The target is a TfoX N-terminal domain-containing protein from Bacillota.

Target sequence: MAYEELCIVQEWLDGLKDLDVSVKKMFGCYCLYCDGQAVGWIHDSVLSLREVGLDYLPDDIKRPAFEDKIQELVIPLDYVNAEWLPKAVQDTANIRRKS

Starting nanobody, numbered sequentially along the chain: EVQLVESGGGLVQPGGSLRLSCAASGFTPSSSYLIHWVRRAPGKGEELVARISPRTGITYYADSVKGRFTISADISKNTAYLQMNSLRVEDTAVYYCARLEFDFSEDGDIVASLHWGQGTLVTVSS

Modelled complex:
Amino acid sequence: MAYEELCIVQEWLDGLKDLDVSVKKMFGCYCLYCDGQAVGWIHDSVLSLREVGLDYLPDDIKRPAFEDKIQELVIPLDYVNAEWLPKAVQDTANIRRKS
Amino acid sequence: EVQLVESGGGLVQPGGSLRLSCAASGFTPSSSYLIHWVRRAPGKGEELVARISPRTGITYYADSVKGRFTISADISKNTAYLQMNSLRVEDTAVYYCARLEFDFSEDGDIVASLHWGQGTLVTVSS
């Protein structure tokens, strides 16, 4: 389990290489921090990013259903090189800092 | 109170099938979570058998069970399942359901909590 997990986590980190990001392993998942702020977690091939109301995400990113009070966006690894992703992670960290 | 209850274990011959269930109660519906099936064979450590994210449908299987076991979840019933086909003697173990929940604390950090069921015994023997 360790080799494939590390490759997937490293792909996310490479896509975010221009940001001040770090991860902490917790119970087989990796918690993602940007500028010291918790922004989400990585499990399997998915980044679950905290929903903070960003208005520039592609329409095909699954938004949480309001009736379920879900607080995370689900971002597949297919988007690791998307040009909007580093901005989304940074903006999430900035909004978290103000909460 | 939060609770996980496994069921469906038993004695089966090699080549047989069993379906395990893991019923959850007391959890907040809005929590992000993963469901794991973990097994512990006599004299061996824990082995992660399968994992599912019910909200995304994304799954993981150990190499030892790929093609034979299928994990699934029914969010409306708050229940996860492990369909075990083509069972082998080496699948004999106590199978545990584990639920990993993630949330954000008031301080904005990530908090994770892991809950375990009591386990259900699967014995594969001729």

Every structure and binding effect here is a computed prediction, and none has been measured in an experiment.

The first design is R51K/F102Y/L114F, and the predicted verdict against the starting nanobody is detrimental. In the original binder, R51 in CDR2 forms a salt bridge with target D44. In CDR3, F102 rests against target C29 and W41, and L114 against target F27. The variant has no reliable bound structure, so the loss can't be traced to any one substitution. The start remains the incumbent, the best design so far and the base for the next.

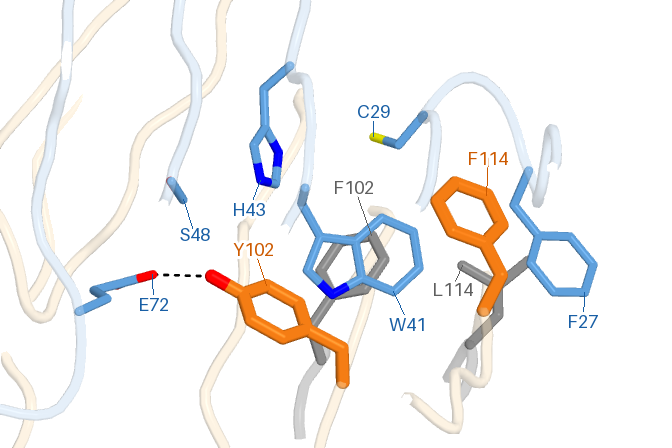
F102Y and L114F near target F27, C29 and W41, with old side chains in gray, new ones in orange and target residues in blue. Here and below, any dashes link polar atoms that lie close in one sampled model; the text counts only contacts that most of the models share.

By the model's reckoning, S30T/D103S/D107E binds about as well as the incumbent. Binder position 30 only grazes target K69 as either serine or threonine, while 103 and 107 make no lasting contact before or after. Elsewhere, binder R55 gains contact with target E72, and binder I110 loses target W41. The substituted positions look peripheral, and the incumbent stays.

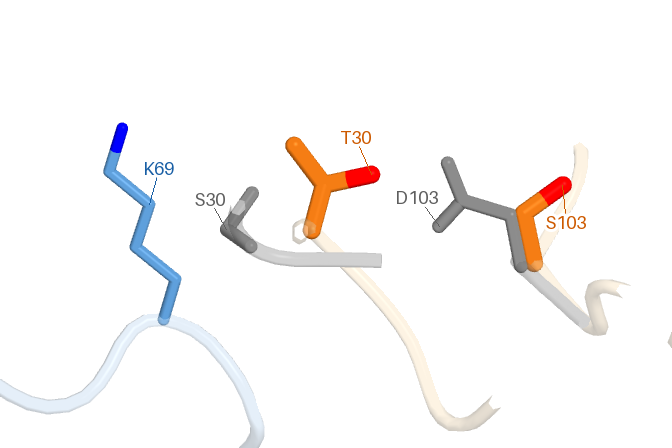
S30T and D103S with target K69, the old binder overlaid on the new pose.

Here's my read on L34Y: probably a gain in predicted affinity. Leucine at this CDR1 position hardly reaches target C29 and H43. Tyrosine lies against H43 and hydrogen-bonds to target W41, and binder R51 now meets H43 too. A longer side chain with a ring and a hydroxyl seems well matched to these polar aromatic neighbors. L34Y is carried forward.

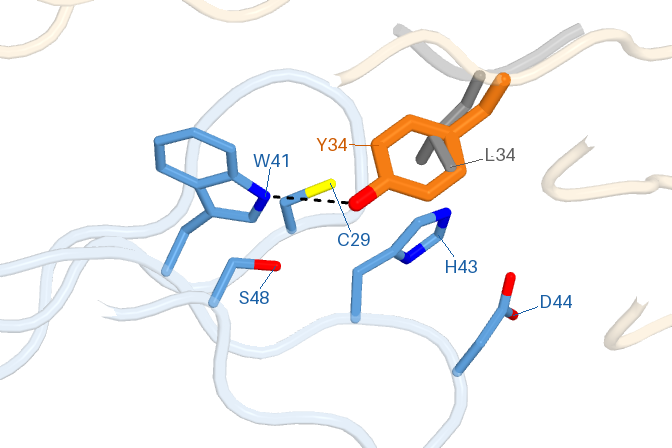
L34Y beside target C29, W41 and H43.

R55H/L100W/F102Y is scored next; predicted verdict: strongly detrimental. In the incumbent, binder R55 lies across target I70 and V74, forms a salt bridge with target E72 and hydrogen-bonds to its backbone. Binder L100 covers target F27, and binder F102 covers target C29 and W41. The variant can't be placed with confidence. A shorter, mostly neutral histidine would struggle to do the arginine's job, but either CDR3 substitution could also be responsible.

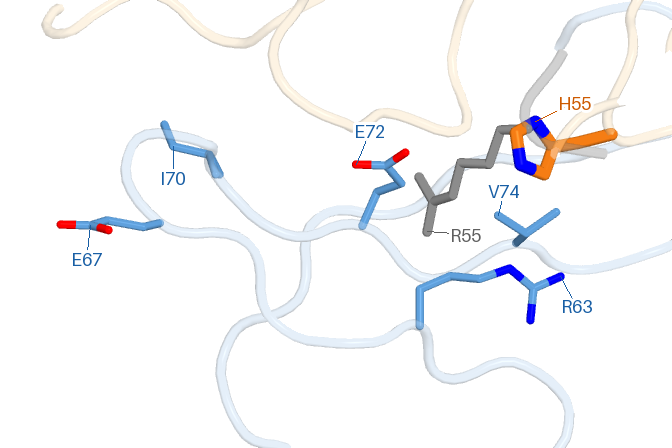
R55H near target I70, E72 and V74.

The model rates R55W a weaker binder than the incumbent. The arginine's contacts with target I70, E72 and V74 give way to a faint touch on target K62. Binder S31 picks up target P64, while binder L114 loses target F27. Tryptophan offers plenty of surface but no positive charge, which probably makes it a poor partner for the glutamate.

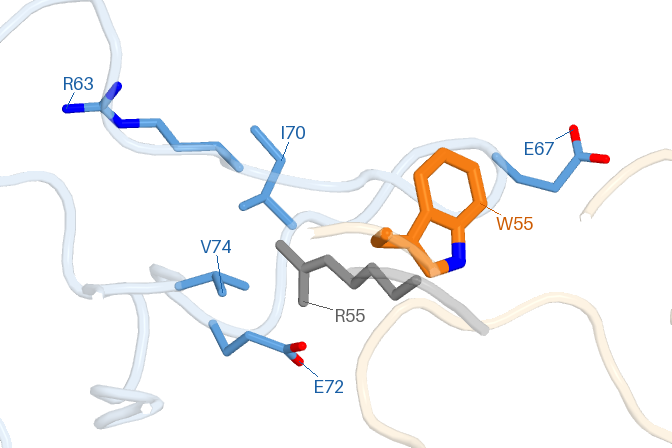
R55W with target R63, E67, I70, E72 and V74.

My read on S53T is a probable loss in modelled affinity. This CDR2 serine just brushes target D44, and the threonine just brushes target H43. Such light contacts don't explain why an added methyl group should hurt. The serine stays.

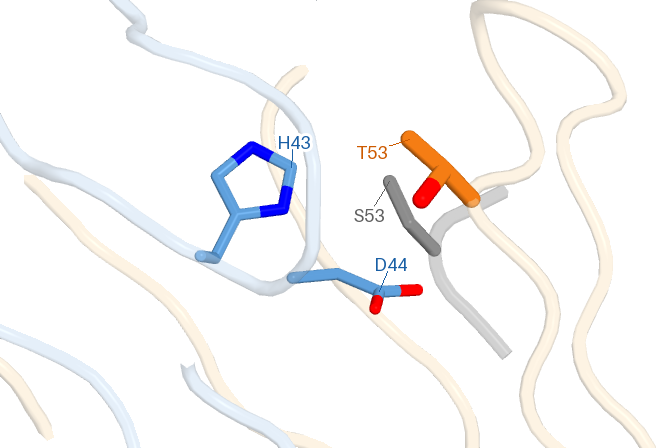
S53T next to target H43 and D44.

For Y34F/G108V/I110H, the computed verdict is strongly detrimental. No dependable pose emerges, but the incumbent suggests several possible causes. Binder Y34 loses the hydroxyl available for its hydrogen bond to target W41. Binder G108, close to target A38, gains a branched side chain. Binder I110, nestled among target C31, A38, G40 and W41, becomes a polar ring in largely nonpolar surroundings. This design can't separate those effects.

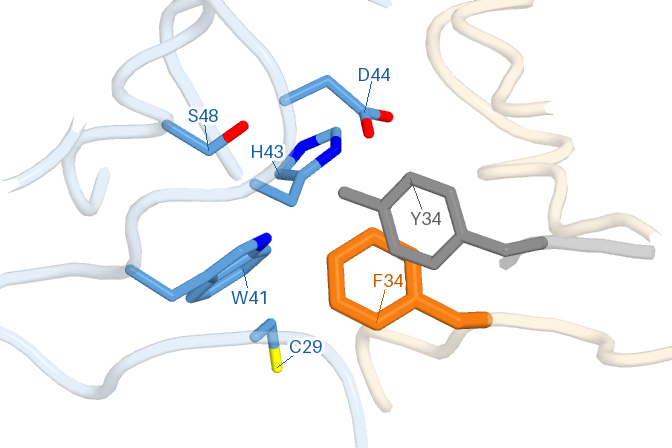
Y34F beside target C29, W41 and H43.

As the model sees it, F104W is a stronger binder than the incumbent. Phenylalanine at this CDR3 position contacts target W41 and R50. Tryptophan keeps those partners, spreads over target A38, V39, G40 and Q71, and hydrogen-bonds to target E72. The larger ring appears to cover the target's strands more fully, and its NH supplies a donor that phenylalanine lacks. F104W joins L34Y in the incumbent.

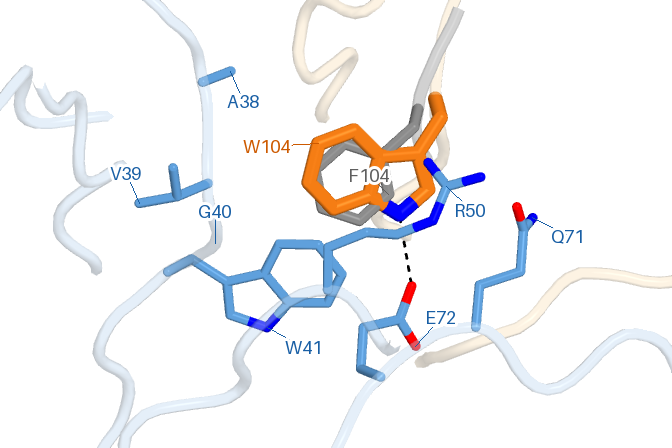
F104W among target A38, V39, G40, W41, R50, Q71 and E72.

Here's my read on S31L/W104F/I110L: probably a large loss in predicted affinity. The model finds no convincing way to seat this variant. Undoing the binder's tryptophan at 104 presumably accounts for part of the drop. Leucine at 110 also changes the shape presented to target C31, A38, G40 and W41, and leucine at 31 adds bulk where serine skims target K69 and I70. Their shares of the loss are unknown.

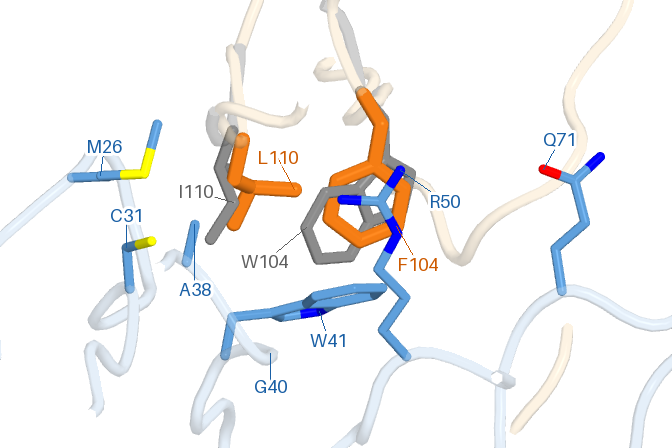
W104F and I110L with target C31, A38, G40, W41 and R50.

A112F is scored on its own; predicted verdict: strongly detrimental. The binder's CDR3 alanine sits against target F27, whereas phenylalanine meets target M26 instead. Binder W104 also loses its hydrogen bond to target E72. One reading is that the ring is too large for this spot and shifts the loop, disturbing a contact several residues away.

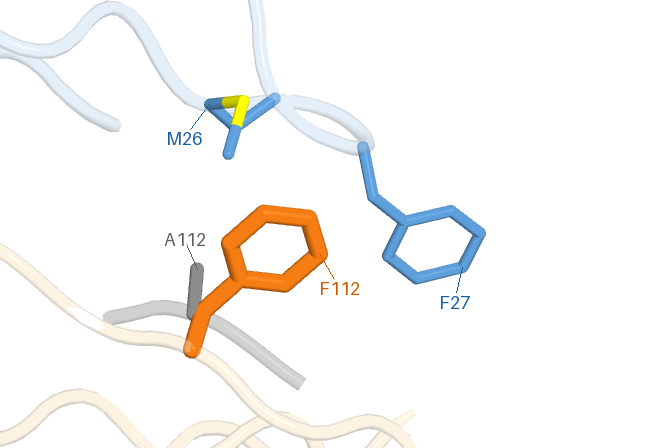
A112F beside target M26 and F27.

By the model's reckoning, S31F is a far weaker binder than the incumbent. The CDR1 serine lightly touches target K69 and I70, while phenylalanine settles against target F66. That aromatic pairing looks attractive, and the contacts don't account for the loss. A new contact alone is no assurance of a better design.

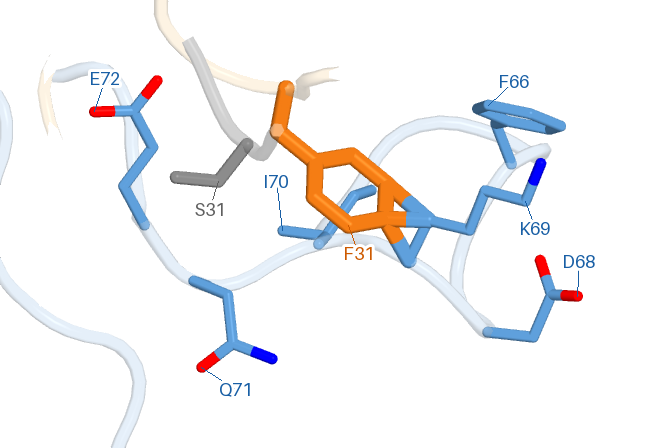
S31F near target F66, K69 and I70.

I read F102V/D103T/G108N as a probable gain in computed affinity. Binder V102 keeps the phenylalanine's partners, target C29 and W41, with less bulk, and position 103 still has no lasting contact. Binder G108 only skirts target Q37, A38 and R96, but asparagine hydrogen-bonds through its backbone to Q37 and also bonds to the backbone and side chain of R96. Binder A112 loses target F27. The new hydrogen bonds catch the eye, though this design can't assign credit. All three CDR3 substitutions are carried forward.

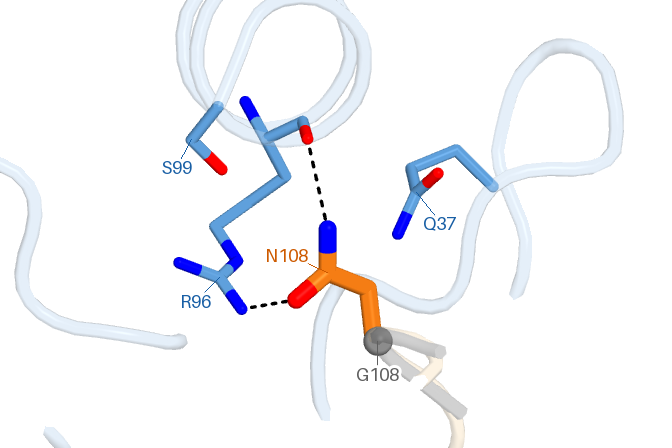
G108N with target Q37, R96 and S99.

The predicted verdict on L100Q is detrimental. Like the binder's leucine, glutamine leans on target F27, and it adds hydrogen bonds to target H43 and the backbone of target M26 and F27. Meanwhile, binder R55 loses target V74 and binder I58 loses target D44. The new bonds may not repay the cost of stripping water from an amide and loosening CDR2.

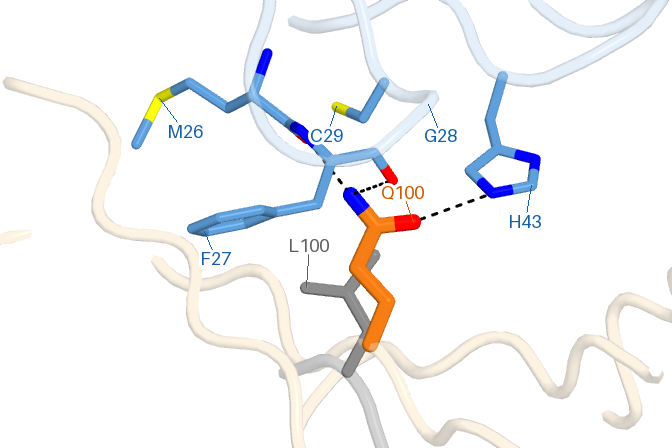
L100Q near target M26, F27 and H43.

The model makes V102N a far weaker binder than the incumbent. The binder's valine sits on target C29 and W41, and with asparagine there is no trustworthy pose to inspect. Both phenylalanine and valine can hold this contact, and asparagine is close to valine in size, so polarity is the likely problem.

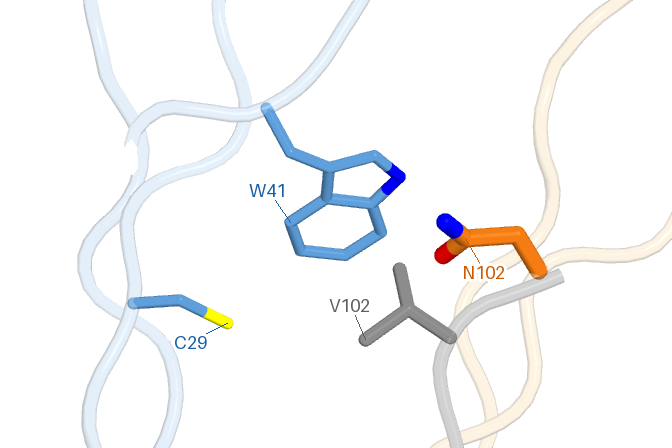
V102N beside target C29 and W41.

My read on Y34L/I58H/A112I: probably a loss in predicted affinity. Binder L34 touches target W41 and H43 but lacks the tyrosine's hydrogen bond. Binder position 58 moves from target D44 to V46, and isoleucine at 112 adds target C31 to the alanine's contact with target M26. Binder L100 gains target C29, but binder W104 loses target W41 and Q71, and binder R55 loses target V74. The missing hydrogen bond fits the earlier L34Y result, though the other substitutions may contribute.

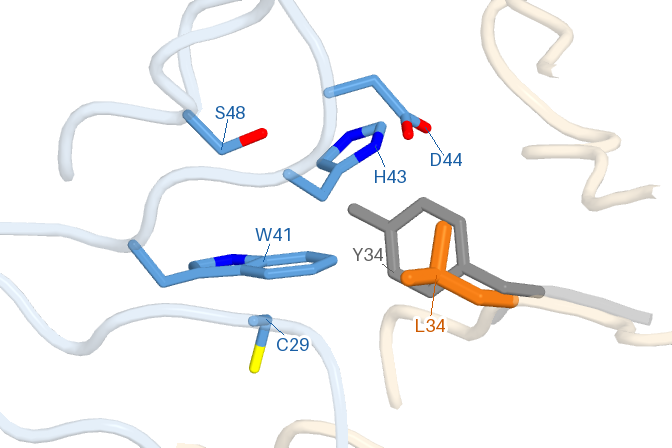
Y34L with target C29, W41 and H43.

S32Y/N108E/I110W is scored; computed verdict: strongly detrimental. In the incumbent, binder S32 touches target W41 and hydrogen-bonds to target E72, binder N108 bonds to target Q37 and R96, and binder I110 fits against target C31, A38, G40 and W41. The variant yields no reliable complex. Large rings at 32 and 110 could crowd the surface around W41, but no substitution is tested alone.

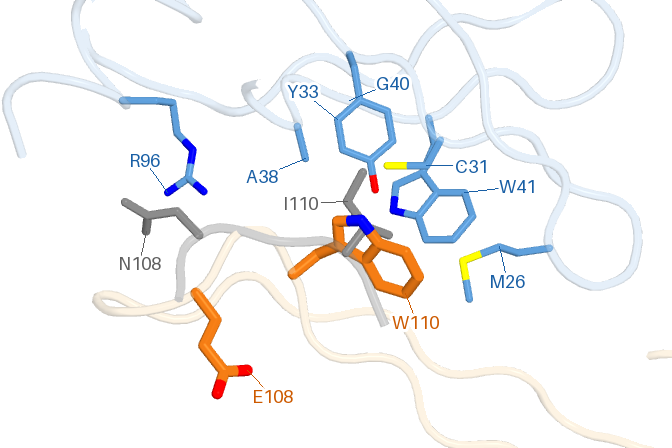
I110W and N108E with target C31, Y33, A38, W41 and R96.

By the model's reckoning, N108G is about as good a binder as the incumbent. Glycine keeps a backbone hydrogen bond to target R96 and gives up the rest of the asparagine's network, including the bond to target Q37. That network therefore seems to add little, and the earlier gain more likely comes from F102V, D103T or both. The incumbent keeps N108.

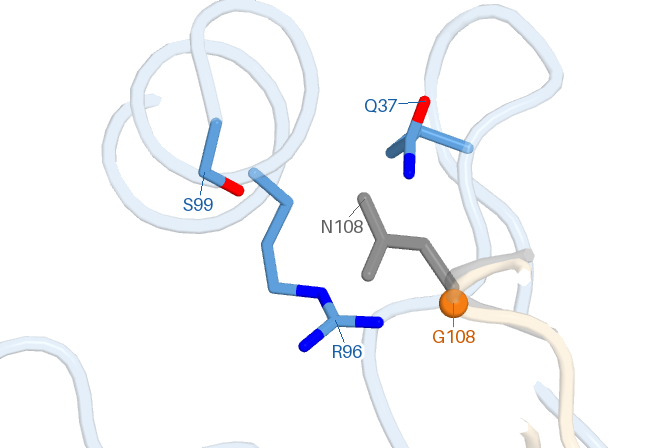
N108G near target Q37, R96 and S99.

The best design overall is L34Y/F102V/D103T/F104W/G108N. It is predicted to bind far better than the start, with moderate confidence in the modelled interface.

Final sequence: EVQLVESGGGLVQPGGSLRLSCAASGFTPSSSYYIHWVRRAPGKGEELVARISPRTGITYYADSVKGRFTISADISKNTAYLQMNSLRVEDTAVYYCARLEVTWSEDNDIVASLHWGQGTLVTVSS

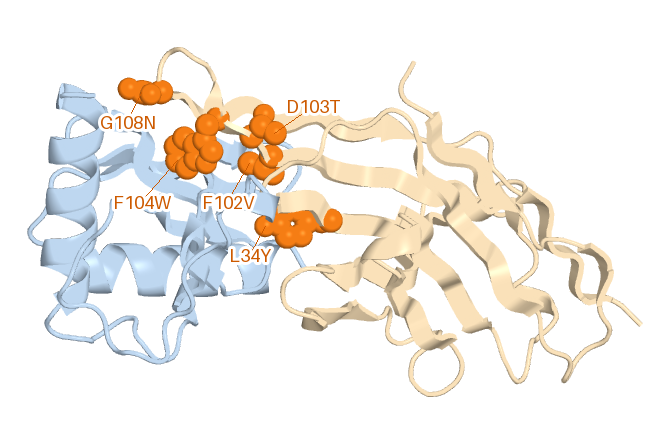
The whole final complex, with the target in pale blue, the binder in pale orange and side chains that differ from the start as orange spheres.

The predictions favor a binder that closely covers the strands around target W41. The clearest preferences are tyrosine at binder position 34 and tryptophan at 104, each an improvement on its own and each combining an aromatic surface with a hydrogen bond. Around them, the favored binder side chains are nonpolar and modest in size: valine at 102 against target C29 and W41, isoleucine at 110 over target C31, A38 and G40, alanine at 112 beside target M26, and leucines at 100 and 114 on target F27.

The target's acidic residues D44 and E72 are paired with binder arginines at 51 and 55, although only 55 is tested alone. Binder positions 30, 103, 107 and 108 appear more forgiving, at least of the mild changes that leave predicted binding level.

The predictions argue against polar amides at binder positions 100 and 102, phenylalanine at 31 or 112, tryptophan at 55 and even threonine for serine at 53. They favor added bulk or hydrogen bonds only at select positions, where the surrounding contacts largely stay in place.